# Antibody substitutions against a Dabb family protein

How can an antibody grip a surface where positive and negative charges lie close together? This site on a Dabb family protein from Actinomycetes spans helix, loop and strand, and any polar group buried there needs a partner to replace the water it loses.

All structures and outcomes here are computed rather than measured, with binding effects inferred from modelled complexes.

Target: MIRHVVLFKFKPGIDWNDPRALAAERTAAKVGTEVPQLRDWRYGRNLSTRDIAYDFLVDGLLNDMEDVEKYLVHPFHQDAIRQWREISDWVIVDVEV

Starting antibody Fv: VH: QVQLQESGPGLVKPSETLSLTCTVSGFSITGQFWHWVRQAPGKGLEWLGVIHEEDDTTYNTPFTSRLTISVDTSKNQFSLKLSSVTAADTAVYYCARMLNTYFDHWGQGTLVTVSS VL: EIVLTQSPDFQSVTPKEKVTITCRASQSIDKSLHWYQQKPDQSPKLLIKHASDLVSGIPSRFSGSGSGTDFTLTINSLEAEDAATYYCQQRYKSPITFGQGTKLEIK

Predicted structure:
């Protein structure tokens, strides 16, 4: 299986009081129910006060790299990415589990 | 400790509105996917609809003109209204939480009978 | 709408027998198929998620298999407490649909 993890960092001037951040979080929550290739979907806001911490996590479990590709091109995921791109930058890792 | 409990009138007259509330305890209602599912006596399960946050709802096609699902975050509750009921709407009504694509928590169910 | 057709509708079973229930989807749903047990006068209980993933706390005599359109729930050594109606469910596409149910009774 593949564990797909994304860490989002808000652009300067963005925080959880911004309506766009609240909307992006709501859309990220729905990815787990809208994209059928996801076997598990977790997300959450950062609790760390460390300077190196990111602001938001998503964590998806998929069968293989083919299913990762189906997830990446899924229209609902594309809509989520458009919202997050407006307010953040991110890093990813895909690992075998 | 997470519990869902349906409440509302067990008897509703034809053409009136069926109204139910699901009270969620041990868990915050915000950020979750809350469903209504019903089961006519001796029959299978039928999905009615889902709410995720305030105005984010999806209804099963036969119910789009009669069904309203709403949430009250201050009371940690979500609700169902089904208008213009007939005897065909007699069923046990369940509230449920969906995790990803499956239902991991269900209420106990409440029977609603539509009868004159 | 994705139709789920279960087989058989009913089965009388003897304790310690192996029981197999099938669910067929009207189109491919990959592994997005979940199984529930419902005892009389109770709400449904999740047994198997994603075709084959046994839920924590469910006895190991329950197993699931399949992908695409054909799925199987197996009870390897039936116990009396397994008398119930079993449902499959999908959310591969909205609307969410359930199979019509398979009732197991103890003989």
């Amino acid at each position: 299986m593949i564990r797909h993890v994304v860490l989002f960092k808000f652009k300067p001037g963005i925080d959880w009081n911004d309506p766009r951040a609240l909307a992006a979080e709501r859309t990220a929550a729905k990815v787990g129910t809208e994209v059928p290739q996801l076997r598990d979907w977790r997300y959450g806001r950062n609790l760390s006060t460390r300077d190196i911490a990111y602001d938001f996590l998503v964590d998806g479990l998929l069968n293989d790299m083919e299913d990762v590709e189906k997830y990446l091109v899924h229209p609902f995921h594309q809509d989520a990415i458009r919202q997050w791109r407006e307010i953040s930058d991110w890093v990813i890792v895909d690992v075998e589990v | 400790q997470v519990q869902l409990q349906e409440s509302g009138p067990g008897l509703v007259k034809p053409s009136e509105t069926l109204s139910l509330t699901c009270t969620v305890s041990g868990f915050s209602i915000t950020g979750q996917f809350w469903h209504w599912v019903r089961q006519a006596p001796g029959k299978g399960l039928e999905w009615l609809g889902v709410i995720h946050e305030e105005d984010d709802t999806t209804y099963n096609t036969p119910f789009t003109s009669r069904l309203t699902i709403s949430v009250d975050t201050s009371k940690n509750q979500f609700s169902l209204k089904l208008s213009s009921v007939t005897a065909a709407d007699t069923a046990v009504y369940y509230c449920a939480r969906m995790l990803n694509t499956y239902f991991d928590h269900w209420g106990q169910g409440t029977l609603v009978t539509v009868s004159s | 709408e994705i139709v789920l057709t279960q087989s058989p509708d009913f089965q009388s079973v003897t304790p310690k027998e192996k029981v197999t229930i099938t669910c067929r989807a009207s189109q491919s749903i990959d592994k997005s198929l979940h199984w529930y047990q419902q005892k009389p006068d109770q709400s449904p209980k999740l047994l198997i998620k994603h075709a084959s993933d046994l839920v924590s706390g469910i006895p190991s005599r329950f197993s699931g298999s399949g992908s695409g359109t054909d799925f199987t729930l197996t009870i390897n050594s039936l116990e009396a407490e397994d008398a119930a109606t079993y449902y499959c469910q999908q959310r591969y596409k909205s609307p969410i649909t359930f199979g019509q149910g398979t009732k197991l009774e103890i003989k």

Numbering is sequential along each chain. Each trial modifies the baseline, the best design so far.

## Trial 1: light-chain Ile53 and Ile92

Problem: What happens with isoleucine in place of both light-chain Asp53 and Tyr92?

Solution: The pair is predicted to be damaging. In the baseline, Asp53 forms a salt bridge with target Arg39, and Tyr92 rests against target Pro36. The variant cannot be placed reliably, and neither substitution can be blamed alone.

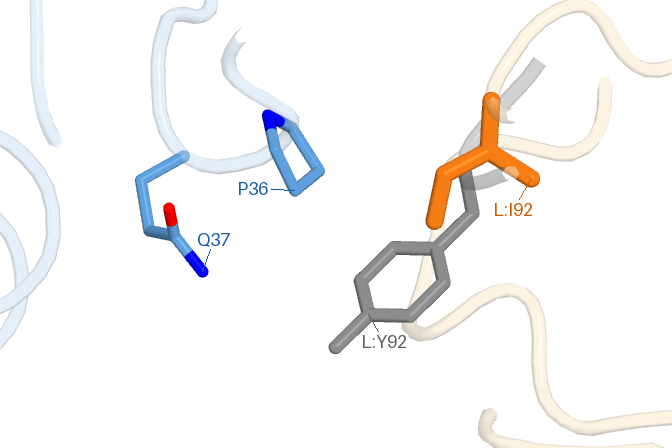
Isoleucine (orange) in place of light-chain Tyr92 (gray), with target Pro36 and Gln37 (blue). Throughout, dashed lines are the polar contacts of just the one model drawn; the text follows the consensus of the predictions, so the two can differ.

## Trial 2: heavy-chain Ala53, light-chain Ala30

Problem: How does alanine fare in place of both heavy-chain Glu53 and light-chain Asp30?

Solution: Modelling finds this damaging. Glu53 lies against target Arg26, while Asp30 grazes target Gln37 and Lys70. Removing acids near basic residues may cost attraction, but the new arrangement is uncertain.

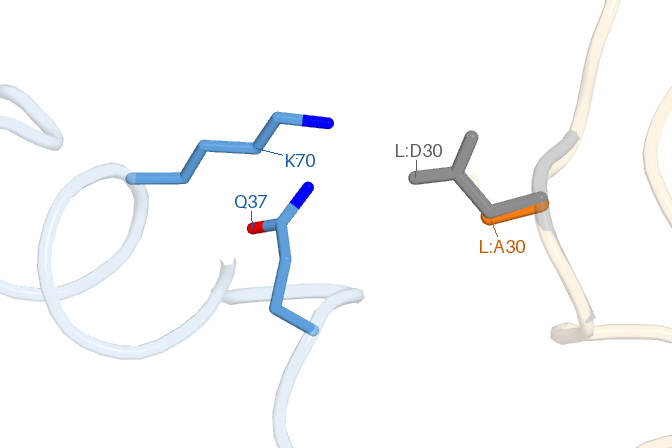
Alanine in place of light-chain Asp30, overlaid on the baseline pose, with target Gln37 and Lys70.

## Trial 3: heavy-chain Leu100

Problem: What follows from leucine in place of heavy-chain Asn100, in CDR-H3?

Solution: Leucine is predicted to be advantageous and joins the baseline. Asparagine touches target Asp40 and hydrogen-bonds to the Trp41 backbone. Leucine contacts target Gly32, Arg39, Asp40 and Trp41, and its backbone hydrogen-bonds to Thr33. This broader packing between helix and strand apparently outweighs losses elsewhere, including a hydrogen bond from light-chain His50. A close approach of like charges, light-chain Lys31 and target Arg39, also disappears.

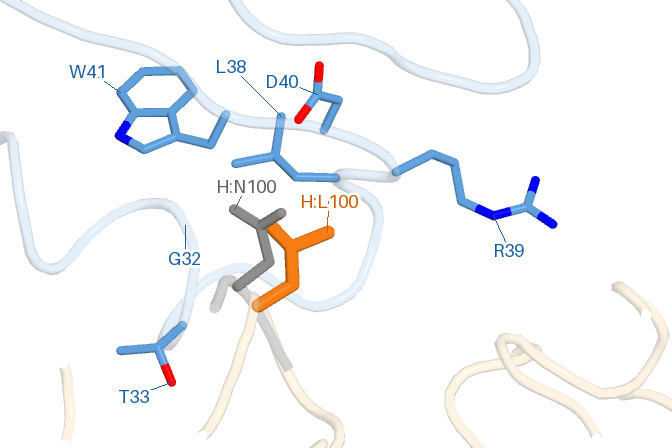
Leucine in place of heavy-chain Asn100, with target Gly32, Thr33 and Arg39 through Trp41.

## Trial 4: light-chain Glu53 and Lys91

Problem: What about glutamate in place of light-chain Asp53, with lysine in place of light-chain Arg91?

Solution: The pair is predicted to be strongly advantageous, and both are kept. The respective salt bridges to target Arg39 and Glu34 persist, and Lys91 adds a hydrogen bond to the target Thr33 backbone. The same charges may fit better with altered reach, though the two contributions cannot be separated.

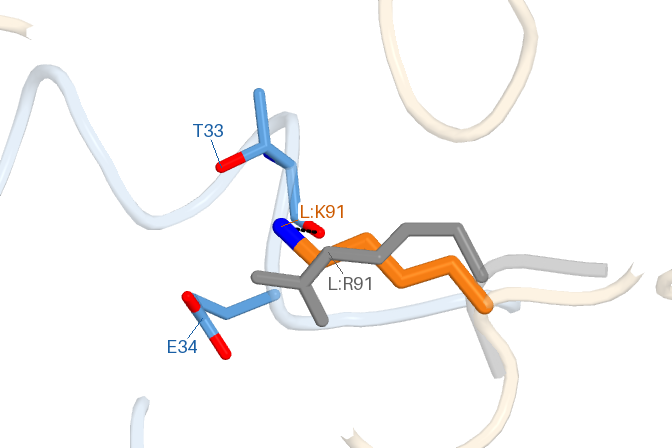
Lysine in place of light-chain Arg91, with target Thr33 and Glu34.

## Trial 5: light-chain Asp32

Problem: How does aspartate in place of light-chain Ser32, in CDR-L1, compare?

Solution: It is predicted to be damaging. Serine hydrogen-bonds to the backbone of target Pro36, whereas aspartate only rests against that residue, probably because a carboxylate has no hydrogen to donate.

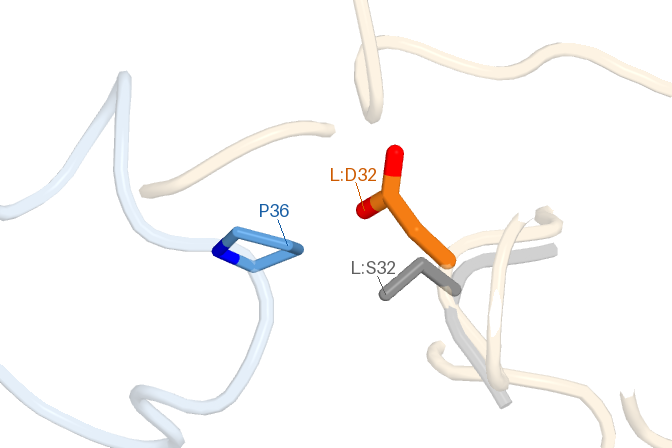
Aspartate in place of light-chain Ser32, with target Pro36.

## Trial 6: light-chain Ile30

Problem: What does isoleucine in place of light-chain Asp30 do?

Solution: The predicted effect is severely damaging. In this baseline, Asp30 forms a salt bridge with target Lys70, despite target Asp67 nearby. Isoleucine yields no dependable pose, suggesting that the attraction matters more than the repulsion.

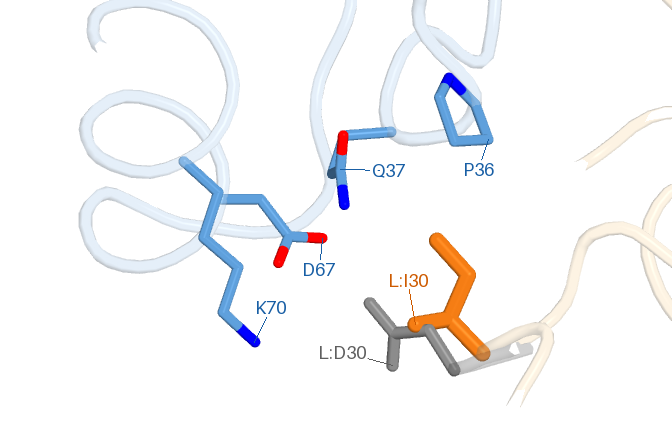
Isoleucine in place of light-chain Asp30, with target Asp67 and Lys70.

## Trial 7: heavy-chain Asp100

Problem: How does the site respond to aspartate in place of heavy-chain Leu100?

Solution: This is predicted to be highly damaging. Leucine covers target Gly32, Arg39 and Asp40. The variant's placement is unresolved, but burying a negative charge beside Asp40 is plausibly costly.

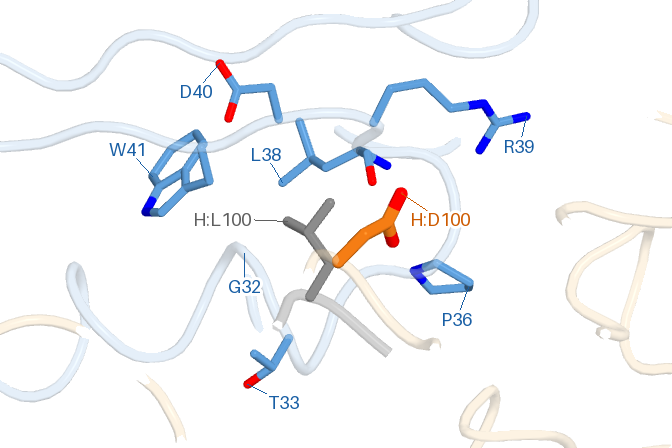
Aspartate in place of heavy-chain Leu100, with target Gly32, Arg39 and Asp40.

## Trial 8: heavy-chain Gly56, light-chain Ile91

Problem: What results from glycine in place of heavy-chain Asp56 and isoleucine in place of light-chain Lys91?

Solution: Together they are predicted to be very damaging. Asp56 pairs with target Lys30, and Lys91 with target Glu34 and the Thr33 backbone. Neither replacement can form a salt bridge, which may explain why no convincing complex emerges.

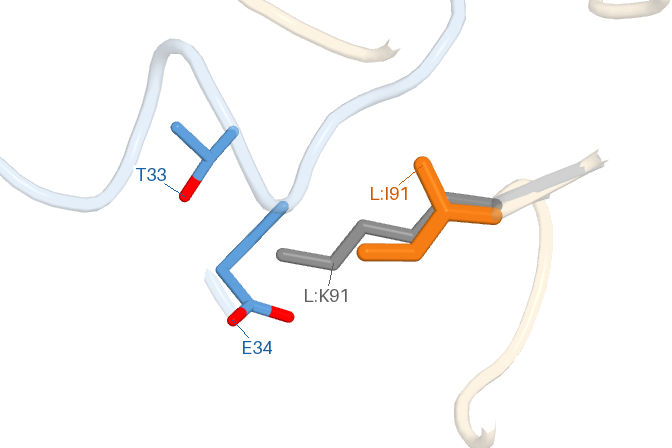
Isoleucine in place of light-chain Lys91, overlaid on the baseline pose, with target Thr33 and Glu34.

## Trial 9: heavy-chain Phe52 and Asn100

Problem: How do phenylalanine in place of heavy-chain His52 and asparagine in place of heavy-chain Leu100 fare?

Solution: The combination is computed to be damaging. Phe52 presses against target Arg26, Ala29 and Lys30, which histidine only brushes. Asn100 trades leucine's packing for a hydrogen bond to the target Arg39 backbone. Trial 3 points to that reversal as the likely cost, leaving phenylalanine's own effect unknown.

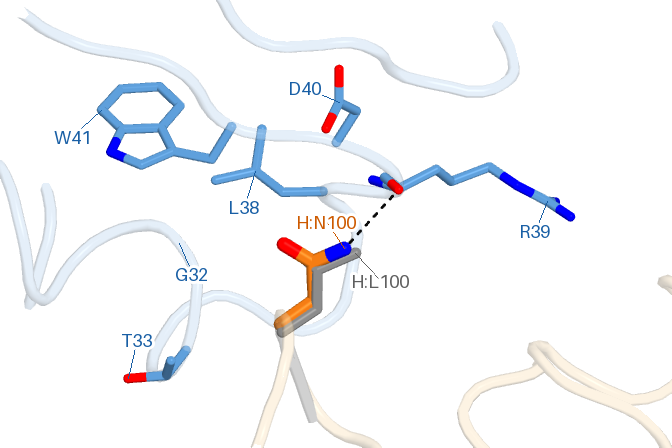
Asparagine in place of heavy-chain Leu100, with target Gly32, Arg39 and Asp40.

## Trial 10: heavy-chain Ile100, light-chain Met53

Problem: What about isoleucine in place of heavy-chain Leu100, with methionine in place of light-chain Glu53?

Solution: A strongly damaging effect is predicted. Methionine lacks the charge that pairs with target Arg39, and isoleucine's earlier branch may fit poorly against target Gly32 and Asp40. Either could be responsible, and the modelled pose is unreliable.

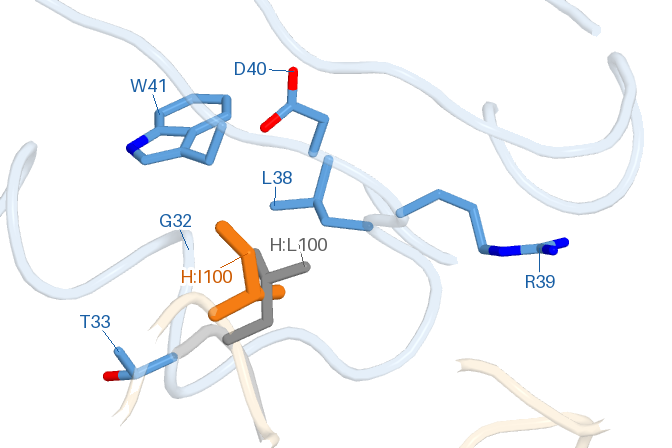
Isoleucine in place of heavy-chain Leu100, with target Gly32, Arg39 and Asp40.

## Trial 11: light-chain Asp31

Problem: What does aspartate in place of light-chain Lys31 do?

Solution: The substitution is predicted to be advantageous and is carried forward. Lysine only skims target Arg39, while aspartate forms a salt bridge with it. Light-chain Glu53 loses its own bridge to Arg39, so the gain may reflect a better-placed partner or the removal of a nearby positive charge.

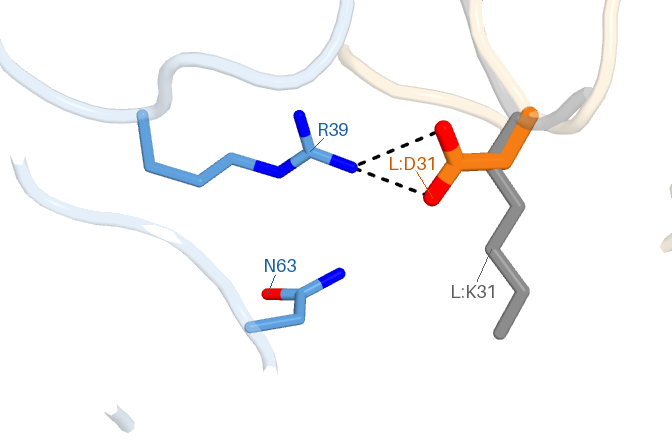
Aspartate in place of light-chain Lys31, with target Arg39 and Asn63.

## Trial 12: heavy-chain Met33

Problem: How does methionine in place of heavy-chain Phe33, in CDR-H1, compare?

Solution: Methionine is predicted to be severely damaging. Both side chains lie against target Lys30 and Thr33, and the variant even gains interactions elsewhere, so the contacts do not explain this result.

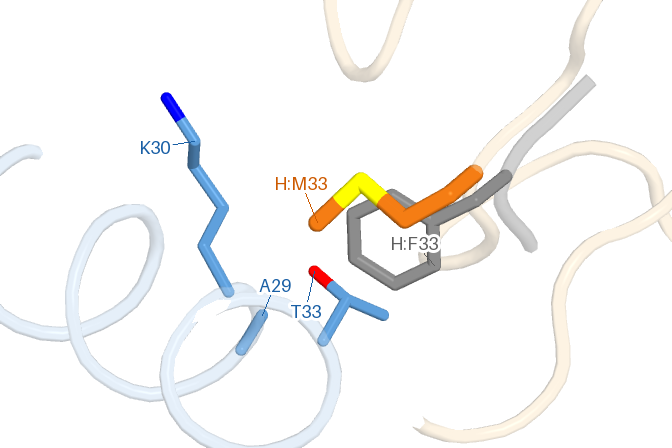
Methionine in place of heavy-chain Phe33, with target Ala29, Lys30 and Thr33.

## Trial 13: heavy-chain Gln33

Problem: What happens with glutamine in place of heavy-chain Phe33?

Solution: Modelling finds it highly damaging. Glutamine hydrogen-bonds to target Thr33 but gives up Lys30, and heavy-chain Asp56 loses packing against target Arg26 and Lys30. Taken with methionine, this suggests that a flexible side chain cannot stand in for the rigid ring.

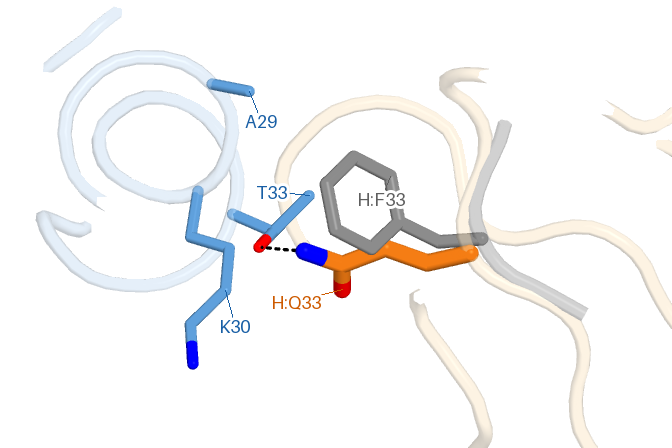
Glutamine in place of heavy-chain Phe33, with target Ala29, Lys30 and Thr33.

## Trial 14: heavy-chain Gly56 and Tyr100

Problem: What follows from glycine in place of heavy-chain Asp56 and tyrosine in place of heavy-chain Leu100?

Solution: The pair is predicted to be very damaging. Glycine cannot keep the salt bridge to target Lys30, and tyrosine may crowd leucine's space beside target Gly32. Without a trustworthy pose, both explanations remain tentative.

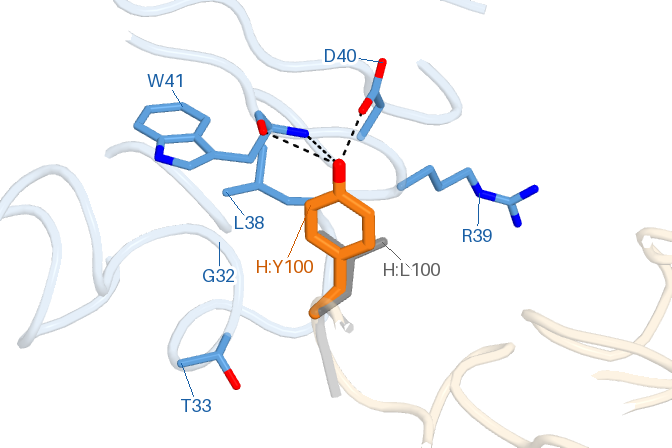
Tyrosine in place of heavy-chain Leu100, with target Gly32, Arg39 and Asp40.

## Trial 15: heavy-chain Val100

Problem: How does valine fare in place of heavy-chain Leu100?

Solution: Valine is predicted to be damaging. It still meets target Arg39 and Asp40 but misses Gly32, presumably because it is shorter. Light-chain Glu53 regains its bridge to Arg39, apparently without compensating.

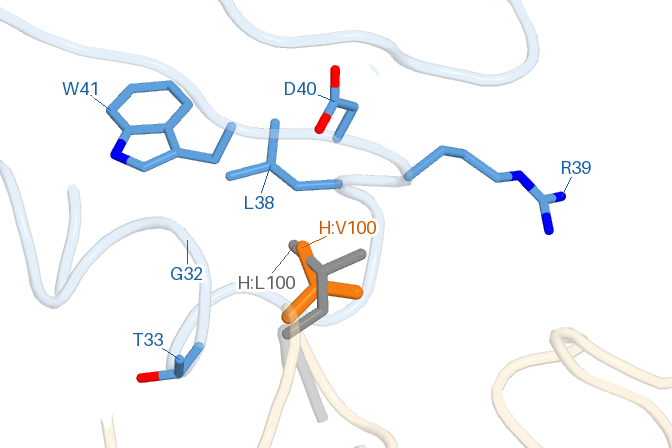
Valine in place of heavy-chain Leu100, with target Gly32, Arg39 and Asp40.

## Trial 16: heavy-chain Thr100, light-chain Trp92

Problem: What results from threonine in place of heavy-chain Leu100 and tryptophan in place of light-chain Tyr92?

Solution: The computed effect is strongly damaging. Threonine retains only target Asp40, while tryptophan, like tyrosine, rests on target Pro36. Light-chain His50 and Glu53 gain polar contacts with target Arg39. Reduced packing at position 100 is a plausible cause, though tryptophan may contribute.

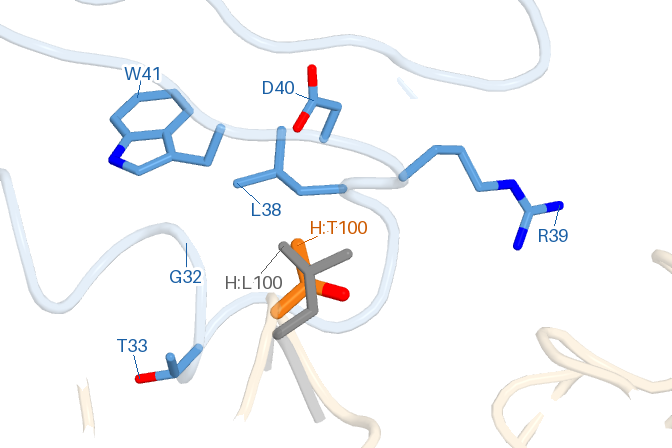
Threonine in place of heavy-chain Leu100, with target Gly32, Arg39 and Asp40.

## What the target wants

The best design comes from trial 11 and is predicted to be far better than the start. It carries heavy-chain Leu100 and light-chain Asp31, Glu53 and Lys91.

Final design: VH: QVQLQESGPGLVKPSETLSLTCTVSGFSITGQFWHWVRQAPGKGLEWLGVIHEEDDTTYNTPFTSRLTISVDTSKNQFSLKLSSVTAADTAVYYCARMLLTYFDHWGQGTLVTVSS VL: EIVLTQSPDFQSVTPKEKVTITCRASQSIDDSLHWYQQKPDQSPKLLIKHASELVSGIPSRFSGSGSGTDFTLTINSLEAEDAATYYCQQKYKSPITFGQGTKLEIK

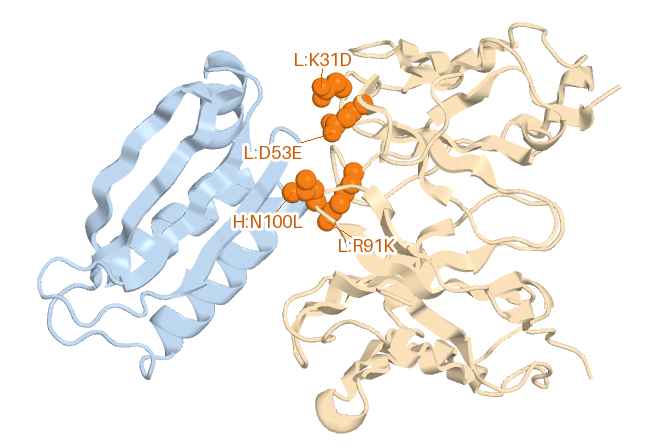
The final complex, with the target pale blue, the binder pale orange and side chains differing from the start as orange spheres.

In this confidently modelled interface, the predictions favor two nonpolar heavy-chain anchors: aromatic Phe33 against target Lys30 and Thr33, and Leu100 reaching across target Gly32, Arg39 and Asp40.

Around these, they favor complementary charges. Heavy-chain Asp56 meets target Lys30, while light-chain Asp30, Asp31 and Lys91 meet target Lys70, Arg39 and Glu34, respectively. Light-chain His50 and Tyr92 add packing against target Arg39 and Pro36. Support for Asp56, Glu53, Lys91 and Tyr92 comes only from paired substitutions.

The predictions argue against removing those charges, putting aspartate at light-chain position 32, exchanging the heavy-chain Phe33 ring for a flexible side chain, or making heavy-chain Leu100 shorter or polar.